# Editing a minibinder against a Saprolegniaceae ubiquitin-like domain-containing protein

The target is a ubiquitin-like domain-containing protein from Saprolegniaceae, or possibly one domain of it.

Target sequence: MEKLQLAIPTTRDVPDEESKVDDARRLQEEDIDIVFELPDGSEVQEKFKKGQTIAVLKSYLSMEFDLPMESLKLLHRDTTLIDPYTITDYPDLEALDHVRLRVKQSRK

Starting binder: SRLRMIRRRVEYAIFQALGRLSVVDIYRFVKEYKELYKYYRRRFRREDDEEELEKLAQEAYNKIKELVEKYEQ

Co-folded model of the target and the binder:
Amino acid sequence: MEKLQLAIPTTRDVPDEESKVDDARRLQEEDIDIVFELPDGSEVQEKFKKGQTIAVLKSYLSMEFDLPMESLKLLHRDTTLIDPYTITDYPDLEALDHVRLRVKQSRK
Amino acid sequence: SRLRMIRRRVEYAIFQALGRLSVVDIYRFVKEYKELYKYYRRRFRREDDEEELEKLAQEAYNKIKELVEKYEQ
């Protein structure tokens, strides 16, 4: 089962497809408050747009706490969040206005 | 610290730029930013003169802005 972007970018525009794109764009502008549970047990809260990628979330942590980006994993419940995806790409996150994410740092 | 305050002055521009970048370029930006941050942190720790600290702060601010502008293409 392929997760294609809407008809793989070359599809000619139909009004319904453009309406779905506009709705997705509005959802991507919604805020979400994220509490990051850091590896040392501390927490930090920041606000993000739901259209932000997981890579952006990791960049915040990397710059704020001087953590190597390539060693960071963000988890929701036990699902690892993947760098190129946005918050809206995860059904369990899409509807939330606040969420807790665990931050793990790999040793190797 | 002085570097954290400088970052806050340009924070809007930083995250505006990051939001438009590919994953590869986000990683690249972060790597360059952290090298810049380490360099100025070392410079600030070695300087006691208030006038030189002010010059360093302006220099660091300008360098961070230049980095942001590099990625706003």
């Amino acid at each position: 089962m392929e997760k294609l972007q809407l008809a793989i970018p070359t599809t000619r525009d139909v009004p319904d497809e453009e309406s779905k794109v506009d709705d997705a764009r509005r959802l991507q502008e919604e805020d979400i408050d994220i509490v990051f549970e850091l590896p040392d047990g501390s927490e930090v809260q920041e606000k993000f747009k739901k259209g932000q990628t997981i890579a952006v979330l990791k960049s915040y942590l990397s710059m704020e706490f001087d953590l190597p980006m390539e060693s960071l994993k963000l988890l929701h419940r036990d699902t690892t969040l993947i760098d190129p995806y946005t918050i809206t790409d995860y059904p369990d996150l899409e509807a939330l206005d606040h969420v807790r994410l665990r931050v793990k740092q790999s040793r190797k | 610290s002085r570097l954290r305050m400088i970052r806050r002055r340009v924070e809007y521009a930083i995250f505006q730029a990051l939001g438009r970048l590919s994953v590869v370029d986000i990683y690249r930006f972060v790597k360059e930013y952290k090298e810049l941050y380490k360099y100025y942190r070392r410079r600030f720790r070695r300087e006691d003169d208030e006038e030189e600290l002010e010059k360093l702060a302006q220099e660091a601010y300008n360098k961070i802005k230049e980095l942001v502008e590099k990625y706003e293409q």

Every structure and outcome described here is a computed prediction, not an experimental measurement.

## 1. Y27E

With Y27E in the binder's second helix, predicted affinity is much lower. Y27 hydrogen-bonds to target K58 and D83 and rests against target M69 and E70, whereas the candidate cannot be placed reliably. Glutamate probably sacrifices ring packing while bringing negative charge near the target's E70 and D83. The starting design remains the baseline.

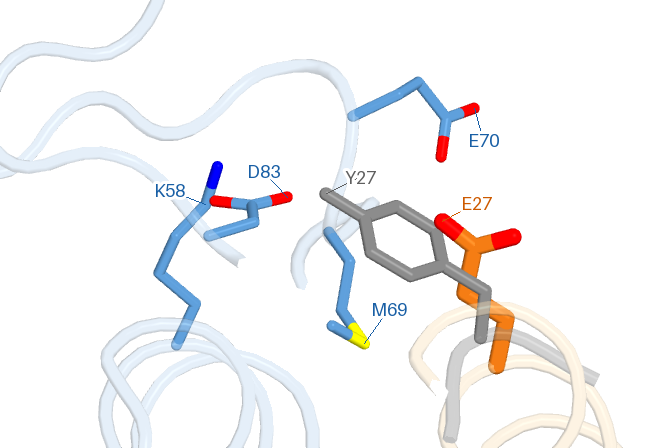
Y27E, with the old side chain in gray, the new one in orange, and target K58, M69, E70 and D83 in blue. These views use one predicted model apiece and draw its polar contacts as dashes; the description keeps to bonds found in a majority of the models.

## 2. R4V/Y27F/K34I

R4V/Y27F/K34I ranks far lower and is dropped. In the baseline, binder R4 forms a salt bridge with target E64, while K34 pairs with target D66 and hydrogen-bonds to target S62 and the L67 backbone. The edits remove these charges along with the Y27 hydroxyl, which may together explain why no dependable binding arrangement emerges.

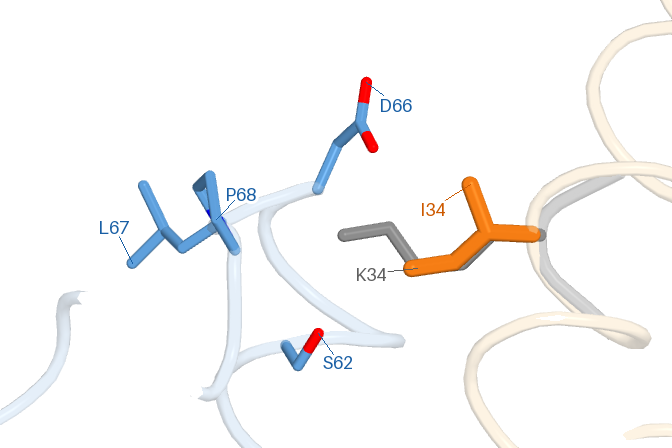
K34I overlaid on the baseline pose, beside target S62, D66, L67 and P68.

## 3. K34R

K34R, in helix 2, is expected to enhance affinity greatly. Arginine keeps the salt bridge to target D66, trades lysine's hydrogen bonds for bonding to the D66 backbone, and extends its packing to target L67 and P68. Its longer side chain and flat, charged tip appear to suit this loop. The candidate becomes the baseline.

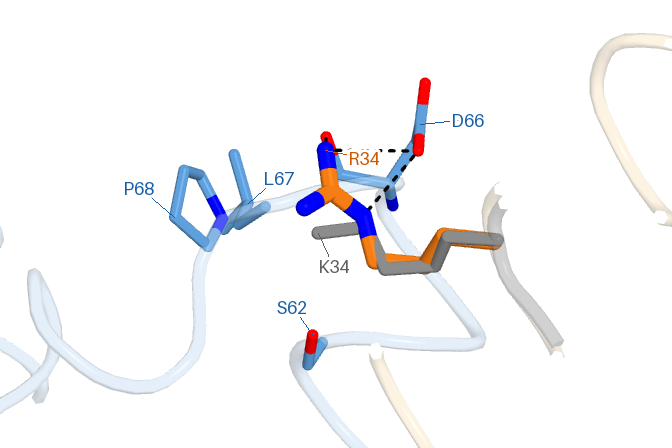
K34R with target S62, D66, L67 and P68.

## 4. E11K/L18W/G19R

The helix 1 candidate E11K/L18W/G19R is expected to be a much weaker binder and is set aside. Binder E11 sits near the similarly charged target E46, whereas K11 lies against target Y60. Binder L18 grazes target V56, S59 and M63, and G19 grazes V56, but neither replacement holds a lasting contact. Their bulk may outweigh any relief of repulsion.

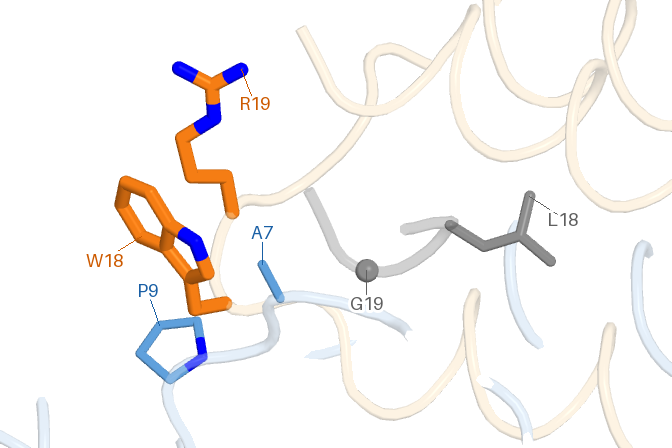
L18W/G19R near target A7 and P9, with the old binder overlaid on the new pose.

## 5. Y33F

Predicted affinity is far lower with Y33F in helix 2, so tyrosine stays. Both rings contact target M63, although elsewhere binder R4 loses its salt bridge to target E64. The contacts do not readily explain such a large penalty for removing a hydroxyl.

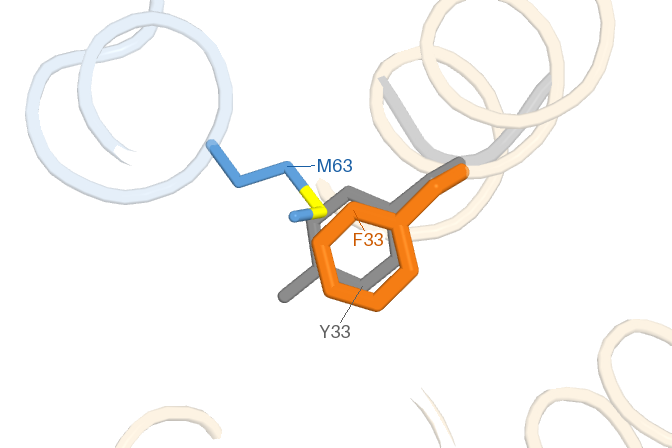
Y33F beside target M63, with the old binder overlaid on the new pose.

## 6. I26V

I26V, also in helix 2, leaves predicted affinity essentially unchanged. Valine reaches target A55 and M69 just as isoleucine does, suggesting that either branched hydrophobic side chain covers this patch. The baseline keeps I26.

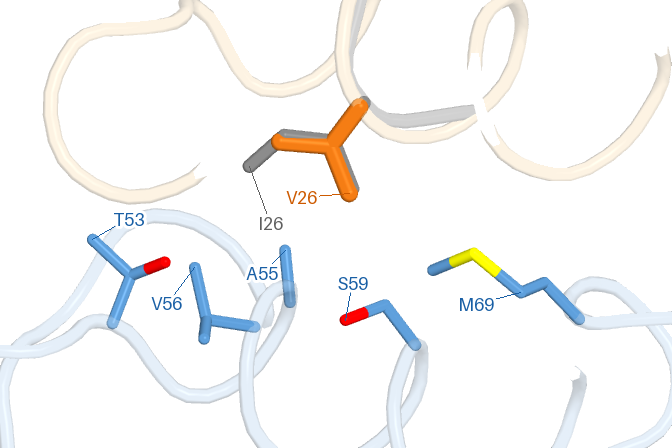
I26V among target T53, A55, V56, S59 and M69.

## 7. E11R/F15L

E11R/F15L ranks higher and becomes the baseline. Where binder E11 faces a like charge, R11 forms salt bridges with target E46 and E64 and leans on target Y60. The smaller L15 keeps F15's contact with target Y60 but gives up V56 and M63, and binder I14 now meets that methionine. Turning repulsion into attraction is a plausible cause, though neither edit is tested alone.

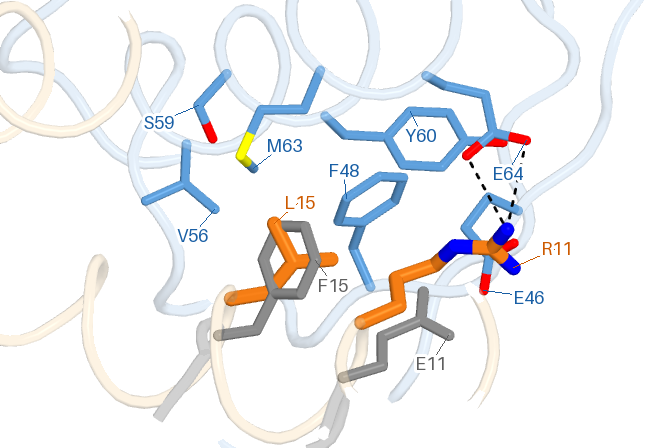
E11R/F15L with target residues including E46, V56, Y60, M63 and E64.

## 8. R7K/L18M/Y27F

R7K/L18M/Y27F is expected to reduce affinity and is not kept. In helix 1, K7 retains R7's hydrogen bond to the target E64 backbone but loses the salt bridge and packing, while M18 settles against target V56. Binder F27 preserves the ring contacts but cannot hydrogen-bond to target K58 and D83. Either polar loss could contribute.

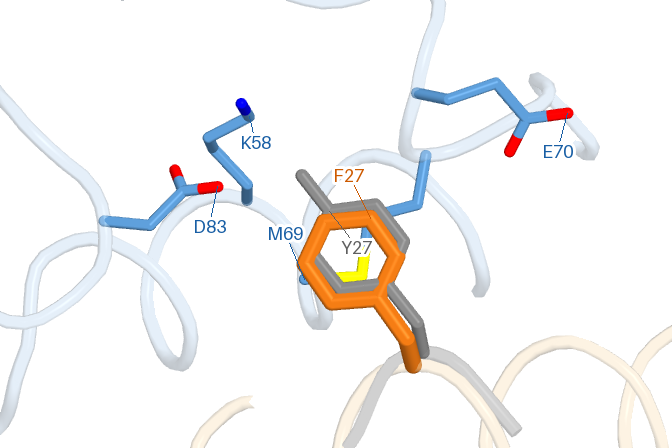
Y27F with target K58, M69, E70 and D83.

## 9. R7F/L36I

R7F/L36I ranks lower, leaving the baseline unchanged. Binder F7 gives up arginine's hold on target E64 without finding another partner, and position 36 in helix 2 makes no stable contact before or after. New salt bridges, from binder R8 to target E64 and binder R41 to target D66, apparently fail to compensate.

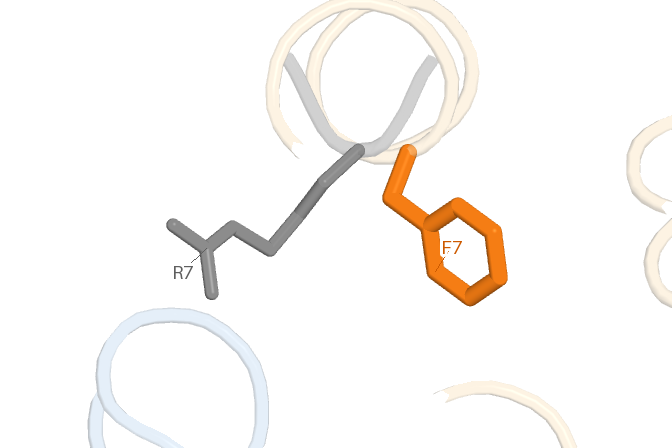
R7F, with the old binder overlaid on the new pose and no target residue close enough to draw.

## 10. L18Y/Y33G/K38A

For L18Y/Y33G/K38A, predicted affinity is much lower, and the edits are discarded. Binder Y18 finds no lasting contact, G33 only brushes the target M63 that tyrosine covers, and A38 loses lysine's salt bridge to target D66. The binder shifts, bringing its Y37 onto target M63. Lost packing, lost charge and a helix loosened by glycine may all play a part.

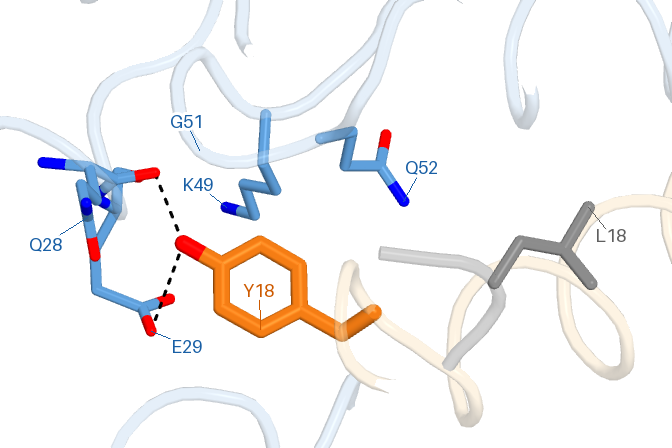
L18Y near target Q28, E29, K49, G51 and Q52, with the old binder overlaid on the new pose.

## 11. L18F/V30L

L18F/V30L is expected to be a far weaker binder, so the baseline stands. Binder V30 nestles against target S59, M63 and M69, and L18 skims part of the same surface. Enlarging both may overcrowd it, but the candidate yields no trustworthy complex in which to check.

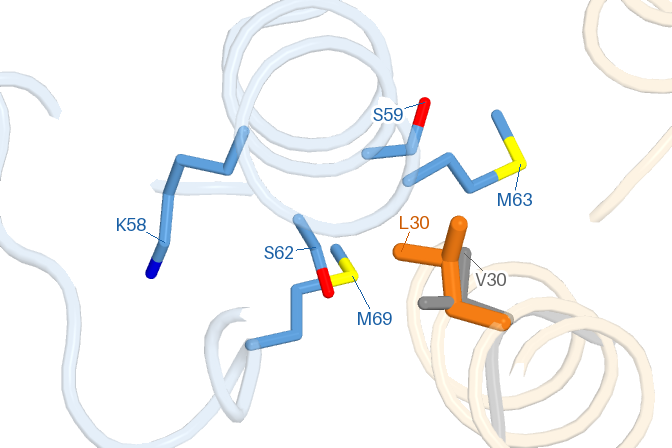
V30L overlaid on the baseline pose, among target K58, S59, S62, M63 and M69.

## 12. K65L

K65L, in the binder's third helix, ranks lower and is dropped. Neither side chain engages the target consistently. Elsewhere, binder R11 and L15 lose their packing against target Y60, and R11 lies against target E46 instead. The effect seems indirect, and the contacts leave its cause unclear.

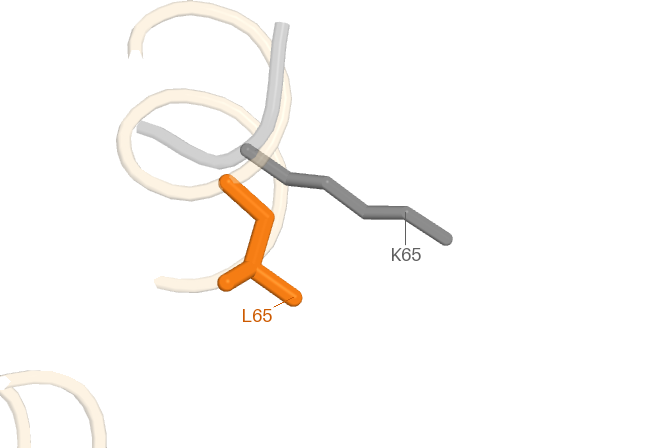
K65L, with no target residue near enough to show.

## 13. R11T/L15F/Q58E

R11T/L15F/Q58E is expected to reduce affinity sharply and is not retained. Binder T11 loses the salt bridges to target E46 and E64 and the contact with Y60. The restored F15 touches target V56 and Y60, while binder position 58, in helix 3, stays out of the interface. The result fits an important role for R11 without isolating it.

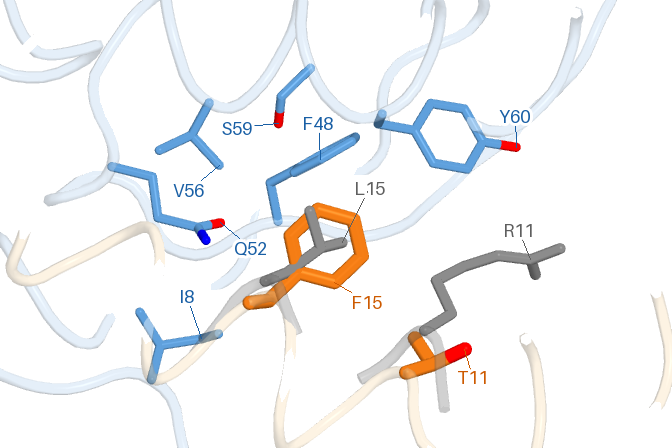
R11T/L15F near target residues including F48, V56 and Y60, with the old binder overlaid on the new pose.

## 14. R7F/K38R/A60F

Predicted affinity is higher with R7F/K38R/A60F, which becomes the baseline. Binder F7 exchanges arginine's polar contacts for packing across target Y60, M63 and E64. R38 keeps lysine's salt bridge to target D66 and adds packing there, while F60 in helix 3 has no persistent target contact. Binder R11 leaves target Y60 and E64 to lie against E46, which also gains a hydrogen bond from binder Y12.

R7F also appears in the lower-ranking candidate 9, where the ring finds no partner. Its value may depend on the accompanying edits, and no single edit can take the credit.

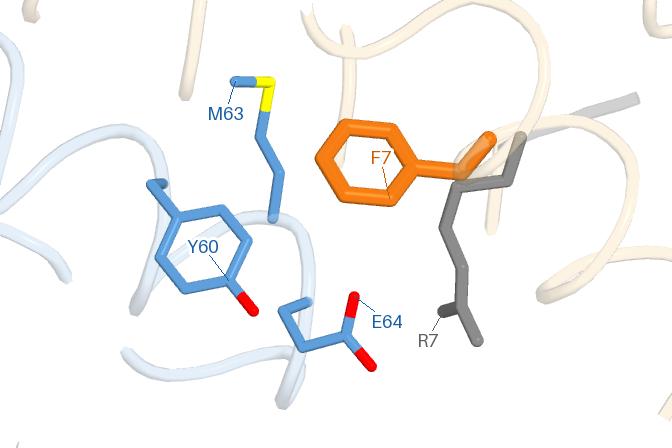
R7F with target Y60, M63 and E64.

## 15. L18F/R34S

L18F/R34S ranks far lower and is set aside. Binder F18 sits more fully against target V56, S59 and M63 than leucine does. S34, however, only hydrogen-bonds to target D66, losing arginine's salt bridge and its packing along D66, L67 and P68. Candidate 3 makes this loss a likely cause, though F18 may contribute.

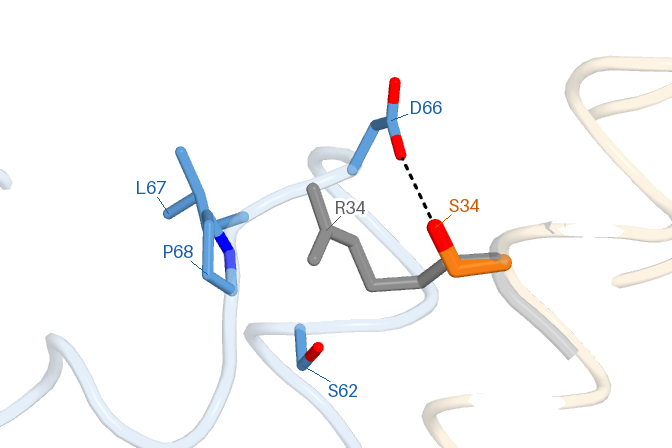
R34S with target S62, D66, L67 and P68.

## 16. R4L/Y37A

R4L/Y37A ranks about level with the baseline, which is retained. Binder L4 replaces a hydrogen bond to the target E64 backbone with packing against that residue, and A37 gives up tyrosine's contact with target D66. The original contacts appear dispensable here, unless the edits offset each other.

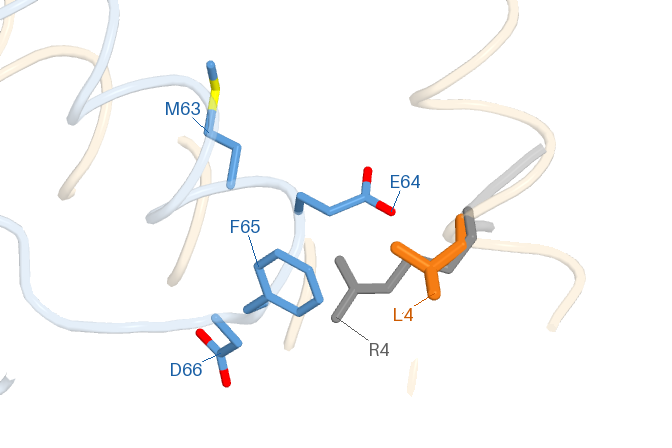
R4L with target M63, E64, F65 and D66.

## What this target wants from a binder

The best design is candidate 14, which carries R7F/E11R/F15L/K34R/K38R/A60F relative to the start. It ranks far higher than the starting binder, and its interface is predicted with confidence.

Final binder: SRLRMIFRRVRYAILQALGRLSVVDIYRFVKEYRELYRYYRRRFRREDDEEELEKLAQEFYNKIKELVEKYEQ

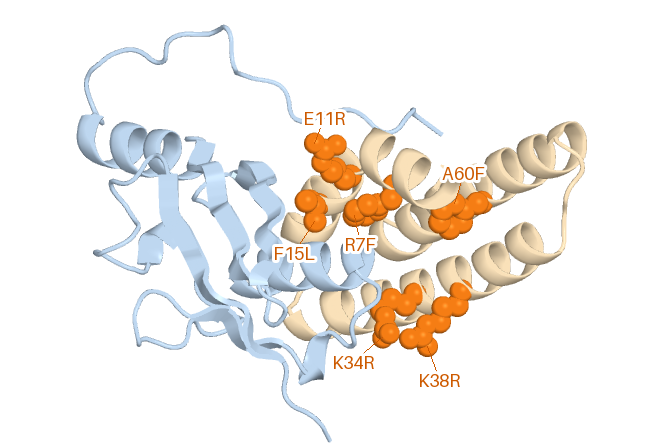
The final complex, with the target in pale blue, the binder in pale orange and side chains that differ from the start as orange spheres.

The predictions favor positive charge facing the target's acidic residues. Arginine at binder position 34 has the clearest support, spanning the target loop from D66 to P68, where binder R38 and R41 also pair with D66. On helix 1, R11 and Y12 meet target E46, and R8 pairs with target E64.

They also favor closely fitted hydrophobic side chains. Binder F7, I14, L15, F29 and Y33 cover the target surface formed by V56, Y60 and M63, although F7 depends on context. Compact branched residues at binder positions 23, 26 and 30 fit around target A55 and M69, with isoleucine or valine serving at 26. Tyrosine at 27 supplies both ring packing and hydrogen bonds to target K58 and D83.

The predictions argue against glutamate at binder position 27, phenylalanine at 33 and leucine at 65. Less directly, since the evidence comes from combined edits, they disfavor acidic or short residues at 11, replacing L18, enlarging G19 or V30, removing the Y27 hydroxyl, and losing the positive charge at 34.